# Editing a minibinder against an Acinetobacter N-acetyltransferase domain-containing protein

The target is an N-acetyltransferase domain-containing protein from Acinetobacter.

Target sequence: MSIETDRLVLTDWNDCDEVQFYRLNSNPEVMRYFLNQLSKAQNQDFFQQIRQRIQQQGYGLYKVCLKNTGQFVGFVGLNHPQYELRFACPVEIGWRLLPEFWHQGLAFEAAQAVLQQGFNILNFQQIMAFTAKQNQPSWTLMQRLGMRFQQEFAHPLVVDSHPLHQHVLYSIQSSEFRHVKLEKICQDAIQTA

Starting binder sequence: MSEEIMNMMMFLWWMGSKESIRRFYEEYLSKMSPEEREAVLRRFKKALRRDLLEELERLIREG

Modelled complex:
């Protein structure tokens, strides 16, 4: 399955994509708001799991490439958290883009298409996102997508004294989504990650 | 708790498997002081997927 936008193609992953996936997840600018970059072994585990999920259910965290050049941009997609949270989160949306593709509205363009898939094709009623409170570019993008702030929460595995301890949770209902997509073009100038 | 350990715990919470839990036990947890191990377990009891937590608790009991 693939999703096309004006500038992007969102697709499944090939074996050769692991190299670019590692480049993304070992990049310190990309991973700034995570405790560390992924090791090669962690990246391999993550890569295998995202491929398996798309194979098993037909959607997930997609490879994002430029339509015109085929250049790898990053990933954007939906996930069903297998990890424990103190709030119900049946579906989350996430994104990571290489720094050379920031500030071009590409994360918004891809995320908007993924929300459209989630609400209109997959019939989810609610999609959530969360990130470190300090990750203003990411939660600003959540706001631009029409997601609403729900709460702050402490990450369960980060010690209280660490700067990345506090996180923010955003969500969007399917009924809210149709009203947001008509306004997306005006806000593409703001940095996304 | 060190940033390395927190990073490993976040990854296990996020994308862990029984296999990665066993490696974490063998490479890190088995070598920790009792106090450090208990701090890790306390955090995992509230956050780690149940099947992974059960595997970790089994390894600690048997180790």

All structures here are computed, and the effect of each edit is inferred from those predictions rather than measured.

## Trial 1: E3Y and M8P

Both edits fall in the first helix of the starting binder, which is the initial parent (the best design so far). E3 rests against target H162 and hydrogen-bonds to it, while M8 only grazes target Q42. In the prediction, the pair appears detrimental to binding, and the parent is kept.

The variant has no reliable placement on the target. Proline lacks a backbone NH and may disrupt the helix, and tyrosine removes the carboxylate that suits histidine. Either could be responsible.

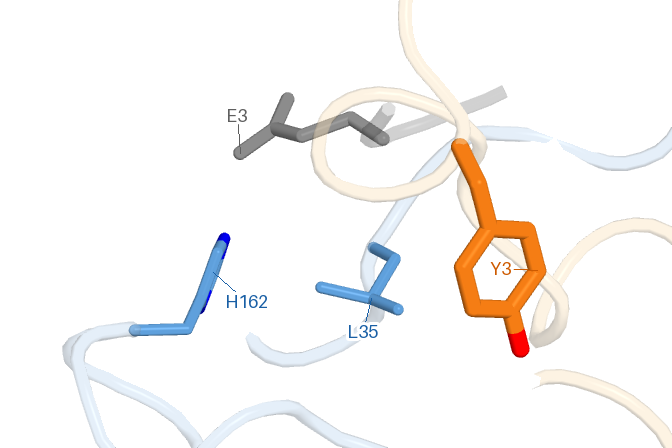
E3Y, laid onto the parent's pose near target L35 and H162, with the old side chain gray, the new one orange and target residues blue. In every panel, a dashed line is a polar contact in that particular model; a bond that most other predictions lack is treated as absent in the text.

## Trial 2: M8Q and A47N

Binder M8 lies at the fringe of target Q42. A47, in the third helix, sits against target P156 and L157 and shares a backbone hydrogen bond with target E84. Note: these edits are expected to strengthen the complex, and the variant becomes the parent.

N47 stays against L157 and hydrogen-bonds to target R86, while Q8 still only brushes Q42. Binder W13 gains contact with P156, although binder M6 and M9 lose contacts along the same target loop. A small amide may suit the partly polar surroundings of position 47, but neither edit is tested alone.

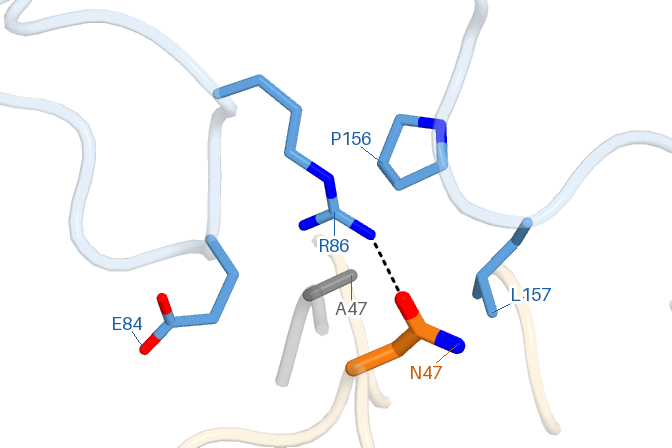
A47N with target E84, R86, P156 and L157.

## Trial 3: R23K

R23, in the binder's second helix, forms a salt bridge with target D45. Against the parent, R23K is predicted to give a poorer binder, and it is dropped.

K23 makes no lasting contact, and binder W13 loses its contacts with target Y83, E84 and H155. Lysine keeps the charge but lacks arginine's reach and broad guanidinium group, so it probably gives up the salt bridge without supplying anything in its place.

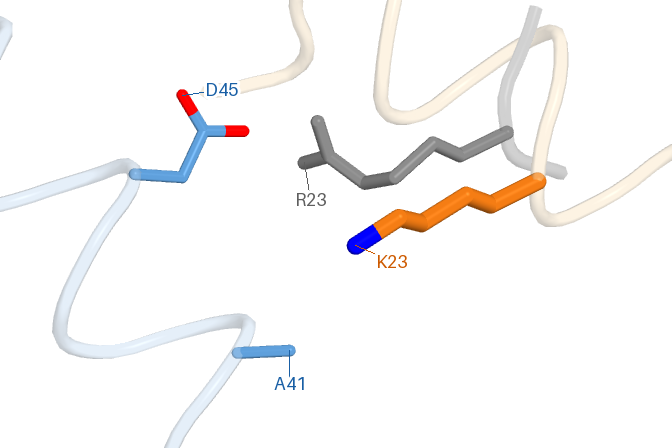
R23K beside target A41 and D45.

## Trial 4: W13F and W14Q

These edits replace adjacent tryptophans in the binder's first helix. W13 lies against target Y83, H155, P156 and L157 and hydrogen-bonds to the backbone of E84, while W14 contacts target L38, F46 and Y83. As modelled, the pair appears highly detrimental to binding and is not kept.

No dependable pose emerges. Phenylalanine is smaller than tryptophan and lacks its NH, and glutamine offers no aromatic face. The pair likely leaves a largely hydrophobic surface underfilled, though each edit's share is unknown.

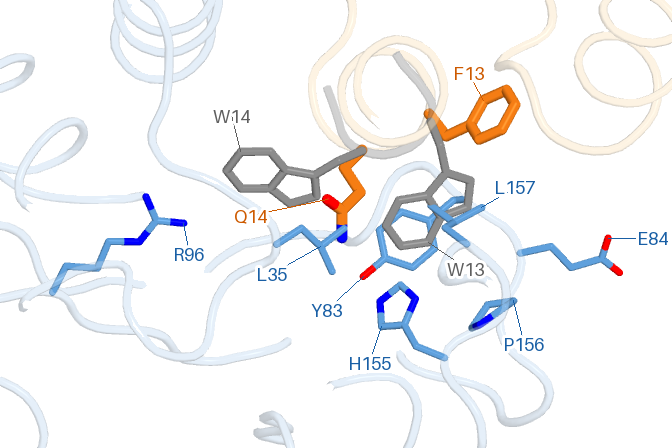
W13F and W14Q among target L35, Y83, E84, R96, H155, P156 and L157.

## Trial 5: R23I and F44I

Binder R23 pairs with target D45, whereas F44, in the third helix, has no persistent target contact in this parent. Note: the two edits are expected to strengthen the complex, and both are carried forward.

I23 lies against target A41 and Q42, and I44 stays off the interface. Binder M6 gains contacts with target L35 and V158, while binder W13 loses its hydrogen bond to target E84. The salt bridge is evidently dispensable here, perhaps because compact nonpolar packing on the target helix replaces it. I44 could also contribute through the binder's own fold.

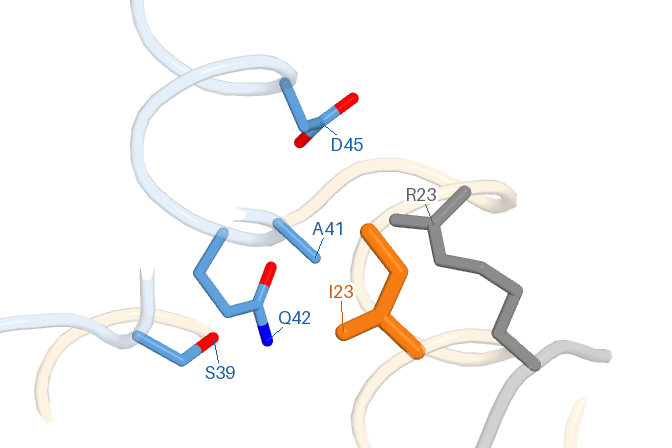
R23I near target S39, A41, Q42 and D45.

## Trial 6: N47F

N47, in the binder's third helix, now rests on target P156 and L157. Against the parent, N47F is predicted to give a much poorer binder, so asparagine stays.

F47 touches the same residues, while binder F11 and I23 both lose contact with target Q42. The local contacts do not explain so large a drop. One possibility is that a bulky ring, where the smaller alanine and asparagine fit, nudges the binder out of position.

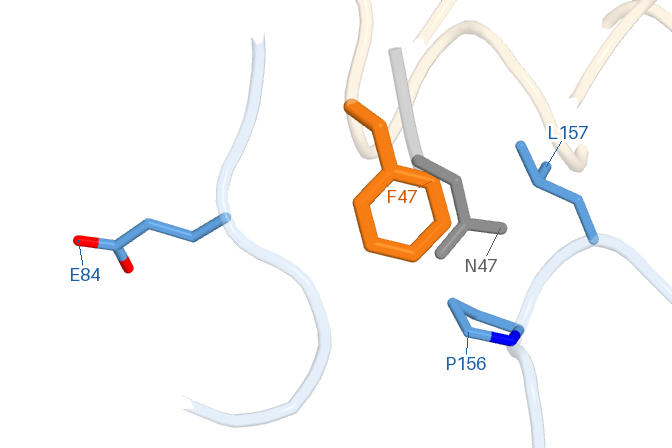
N47F with target E84, P156 and L157.

## Trial 7: M10T and W14H

In the first helix, binder M10 fits against target L35, H155 and V158. W14 contacts target F46, Y83 and E92 and hydrogen-bonds to E92. In the model, the pair appears severely detrimental to binding and is discarded.

The variant cannot be placed with confidence. Both replacements are smaller and more polar, which plausibly removes needed hydrophobic packing. This agrees with trial 4, but W14 is not changed alone in either trial.

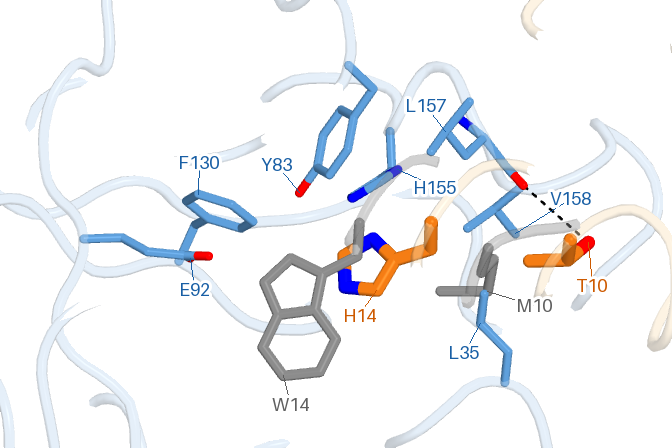
M10T and W14H among target L35, Y83, E92, F130, H155, L157 and V158.

## Trial 8: N7T

N7, in the binder's first helix, touches target L35 and N36 and hydrogen-bonds to the N36 backbone. Note: N7T is expected to strengthen the complex, and this design becomes the parent.

T7 hydrogen-bonds to the backbone of both target F34 and N36 and sits against N36 and Q37. Binder M15 loses a backbone hydrogen bond to target Q49. The gain belongs to this single edit, probably because threonine's short side chain holds a hydroxyl close to the loop's exposed backbone.

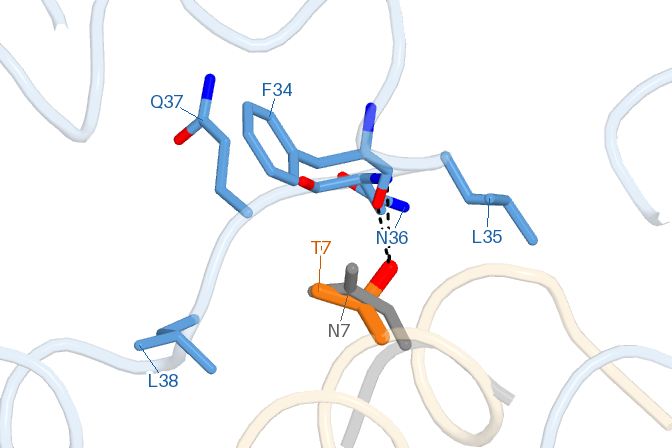
N7T beside the target loop of F34, L35, N36, Q37 and L38.

## Trial 9: M9W and F24Y

Binder M9, in the first helix, leans on target L157, and F24, in the second, scarcely reaches target Q42. Against the parent, the pair is predicted to give a far poorer binder and is set aside.

The binder has no credible pose. Tryptophan may be too bulky for the space beside L157, or tyrosine's hydroxyl may disturb packing within the binder. The trial cannot distinguish these possibilities.

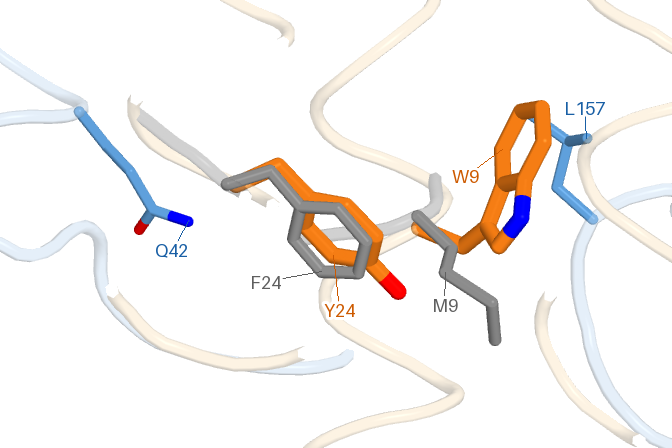
M9W and F24Y with target Q42 and L157.

## Trial 10: S20N and E27Y

Both positions lie in the binder's second helix. S20 hydrogen-bonds to target D45 and, through its backbone, to target Q42, while E27 hydrogen-bonds to target S39. The pair appears strongly detrimental to predicted binding, and the parent stands.

The variant's placement is uncertain. Asparagine may not fit where serine approaches the target helix closely, and tyrosine removes the carboxylate that accepts a bond from S39. Either change could upset this polar edge.

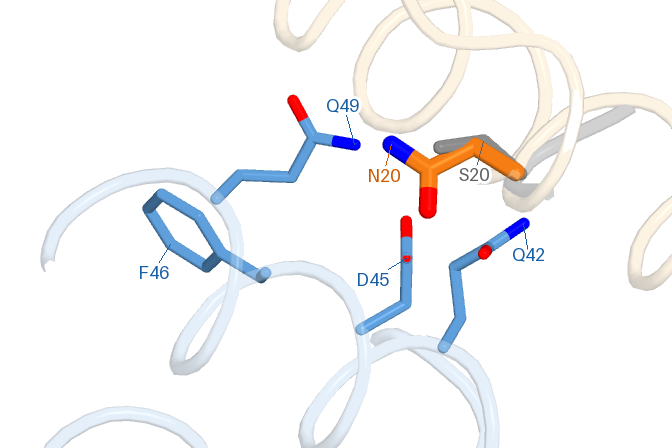
S20N, laid onto the parent's pose near target Q42, D45, F46 and Q49.

## Trial 11: M6E and T7N

In the first helix, binder M6 contacts target L35, V158, V159 and H162. T7 bonds to the backbone of target F34 and N36 and touches Q37. Note: these edits are expected to weaken the complex greatly, and neither is retained.

No trustworthy pose is found. T7N undoes trial 8, but earlier parents docked with N7, so M6E is the likelier cause of the lost pose. A charge among leucine and valine side chains would be costly to bury.

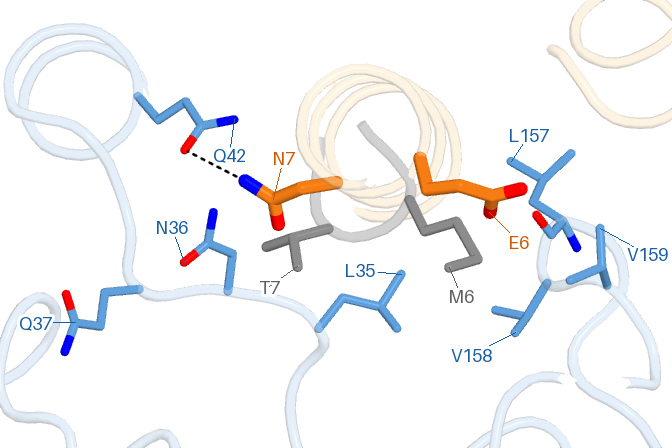
M6E and T7N with target L35, N36, Q37, Q42, L157, V158 and V159.

## Trial 12: E3K and I23M

Binder E3 touches target L35 and hydrogen-bonds to target H162, and I23 covers target A41, Q42 and D45. Against the parent, the pair is predicted to give a much poorer binder and is not adopted.

K3 lies against L35 and N36, away from H162, and M23 keeps only D45. Binder M6 also loses H162, and T7 loses its bonds to the target backbone. Charge reversal may loosen the start of the first helix, while flexible methionine may fit less snugly than isoleucine. The effects are not separated.

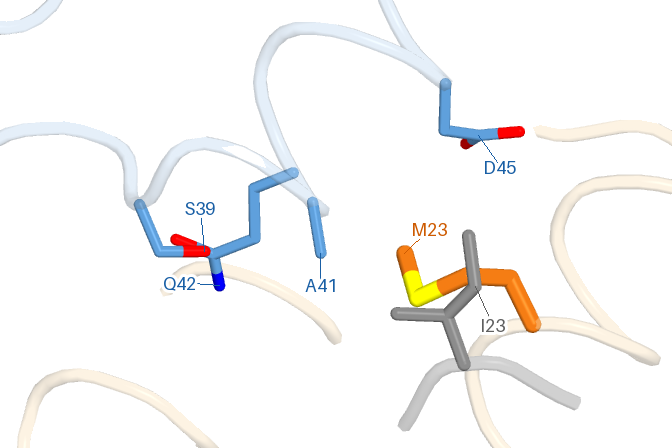
I23M near target S39, A41, Q42 and D45.

## Trial 13: W13F and F24Q

Binder W13 nestles among target Y83, L85, F130, H155, P156 and L157, while F24 makes only glancing contact with target Q42. As computed, the pair appears highly detrimental to binding and is dropped.

As in trial 4, a variant carrying W13F has no reliable pose, which suggests that this pocket needs the full indole ring. The evidence is indirect, since F24Q could also destabilize the binder.

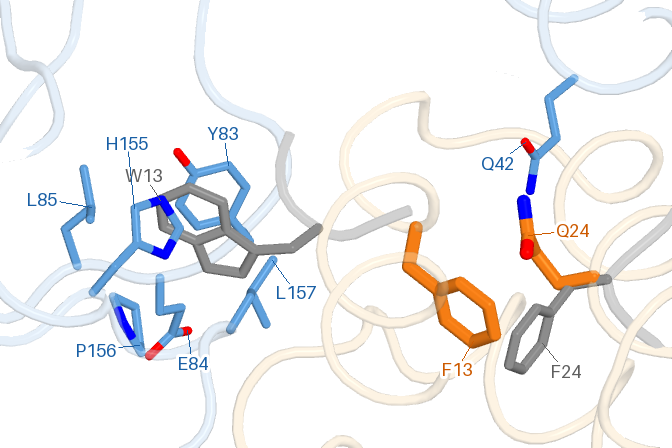
W13F and F24Q with target Q42, Y83, E84, L85, H155, P156 and L157.

## Trial 14: M9Q

M9, in the binder's first helix, touches only target L157. Note: M9Q is expected to weaken the complex sharply, so the parent is unchanged.

This edit alone leaves the binder without a convincing pose. Glutamine is close to methionine in size, so polarity is the likely problem, either against L157 or within the binder. Together with trial 9, this suggests a need for a flexible, medium-sized nonpolar side chain.

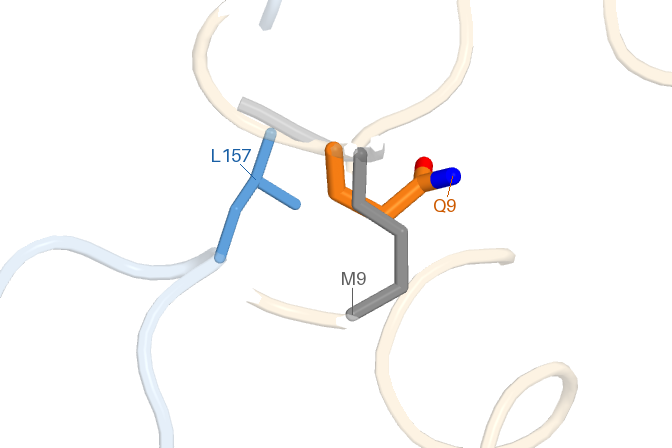
M9Q beside target L157.

## Trial 15: F11G and E19D

Binder F11, in the first helix, lies against target L38, Q42 and F46, and E19, in the second, touches target D45. Against the parent, the pair is predicted to give a far poorer binder and is discarded.

The pose shifts. G11 holds no stable contact, D19 sits near the like charge of D45, and binder E3 and M6 lose target L35. Lost aromatic packing, a floppier helix and charge repulsion may all contribute.

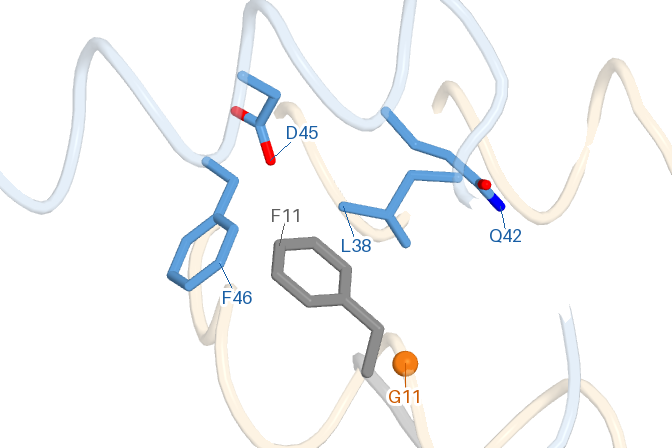
F11G with target L38, Q42, D45 and F46.

## Trial 16: I23T

I23, in the binder's second helix, rests on target A41, Q42 and D45. In the prediction, I23T appears detrimental to binding, and isoleucine is retained.

T23 still touches A41 and Q42 and adds a hydrogen bond to D45, but binder S20 loses its own bond to D45. Binder Q8 trades its bond to Q42 for contacts with target Q37, L38 and S39. The new bonds probably fail to offset the displaced ones and the smaller nonpolar surface.

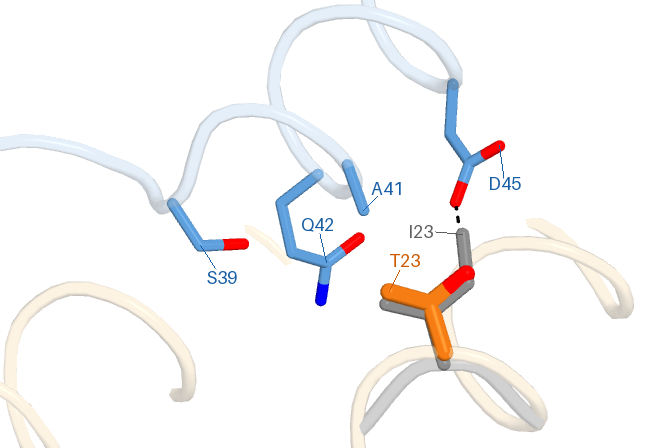
I23T near target S39, A41, Q42 and D45.

## What the predictions favor

The best design comes from trial 8 and carries N7T, M8Q, R23I, F44I and A47N. Its interface is modelled with confidence, and it is predicted to bind far better than the starting design.

Final binder sequence: MSEEIMTQMMFLWWMGSKESIRIFYEEYLSKMSPEEREAVLRRIKKNLRRDLLEELERLIREG

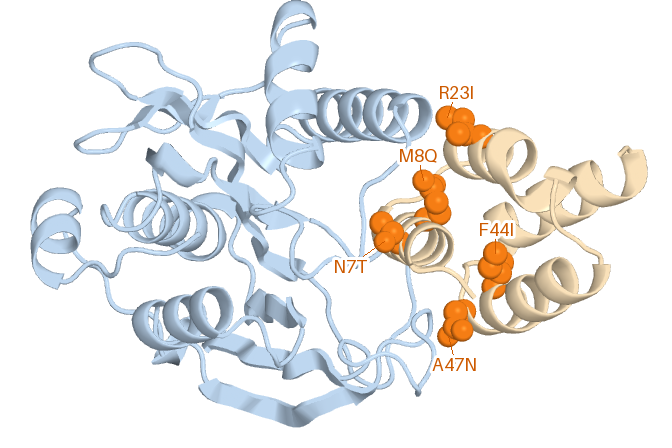
The final complex, with the target pale blue, the binder pale orange and side chains that differ from the start as orange spheres.

The predictions favor a hydrophobic first helix at the center of the interface. Binder M6, M9 and M10 cover target L35 and the H155 to V159 loop, and W13 fills the pocket by target Y83, L85 and F130. F11, W14 and M15 gather around target F46, with W14 also bonding to target E92. Of these, only M9 is tested alone, and M15 is untested.

Around this core, the favored choices are a short hydroxyl side chain at binder position 7 for the target's F34 and N36 backbone, isoleucine at 23 against target A41 and Q42, and a small residue such as asparagine at 47 beside target P156 and L157. Binder E3, S20 and E27 supply hydrogen bonds to target H162, D45 and S39, respectively, though their individual worth is unresolved.

The predictions disfavor a polar residue at binder position 9, a bulky ring at 47, and lysine or threonine at 23. Paired edits also caution against charge at 6, shrinking the aromatics at 11, 13 and 14, changing F24, and placing proline in the first helix.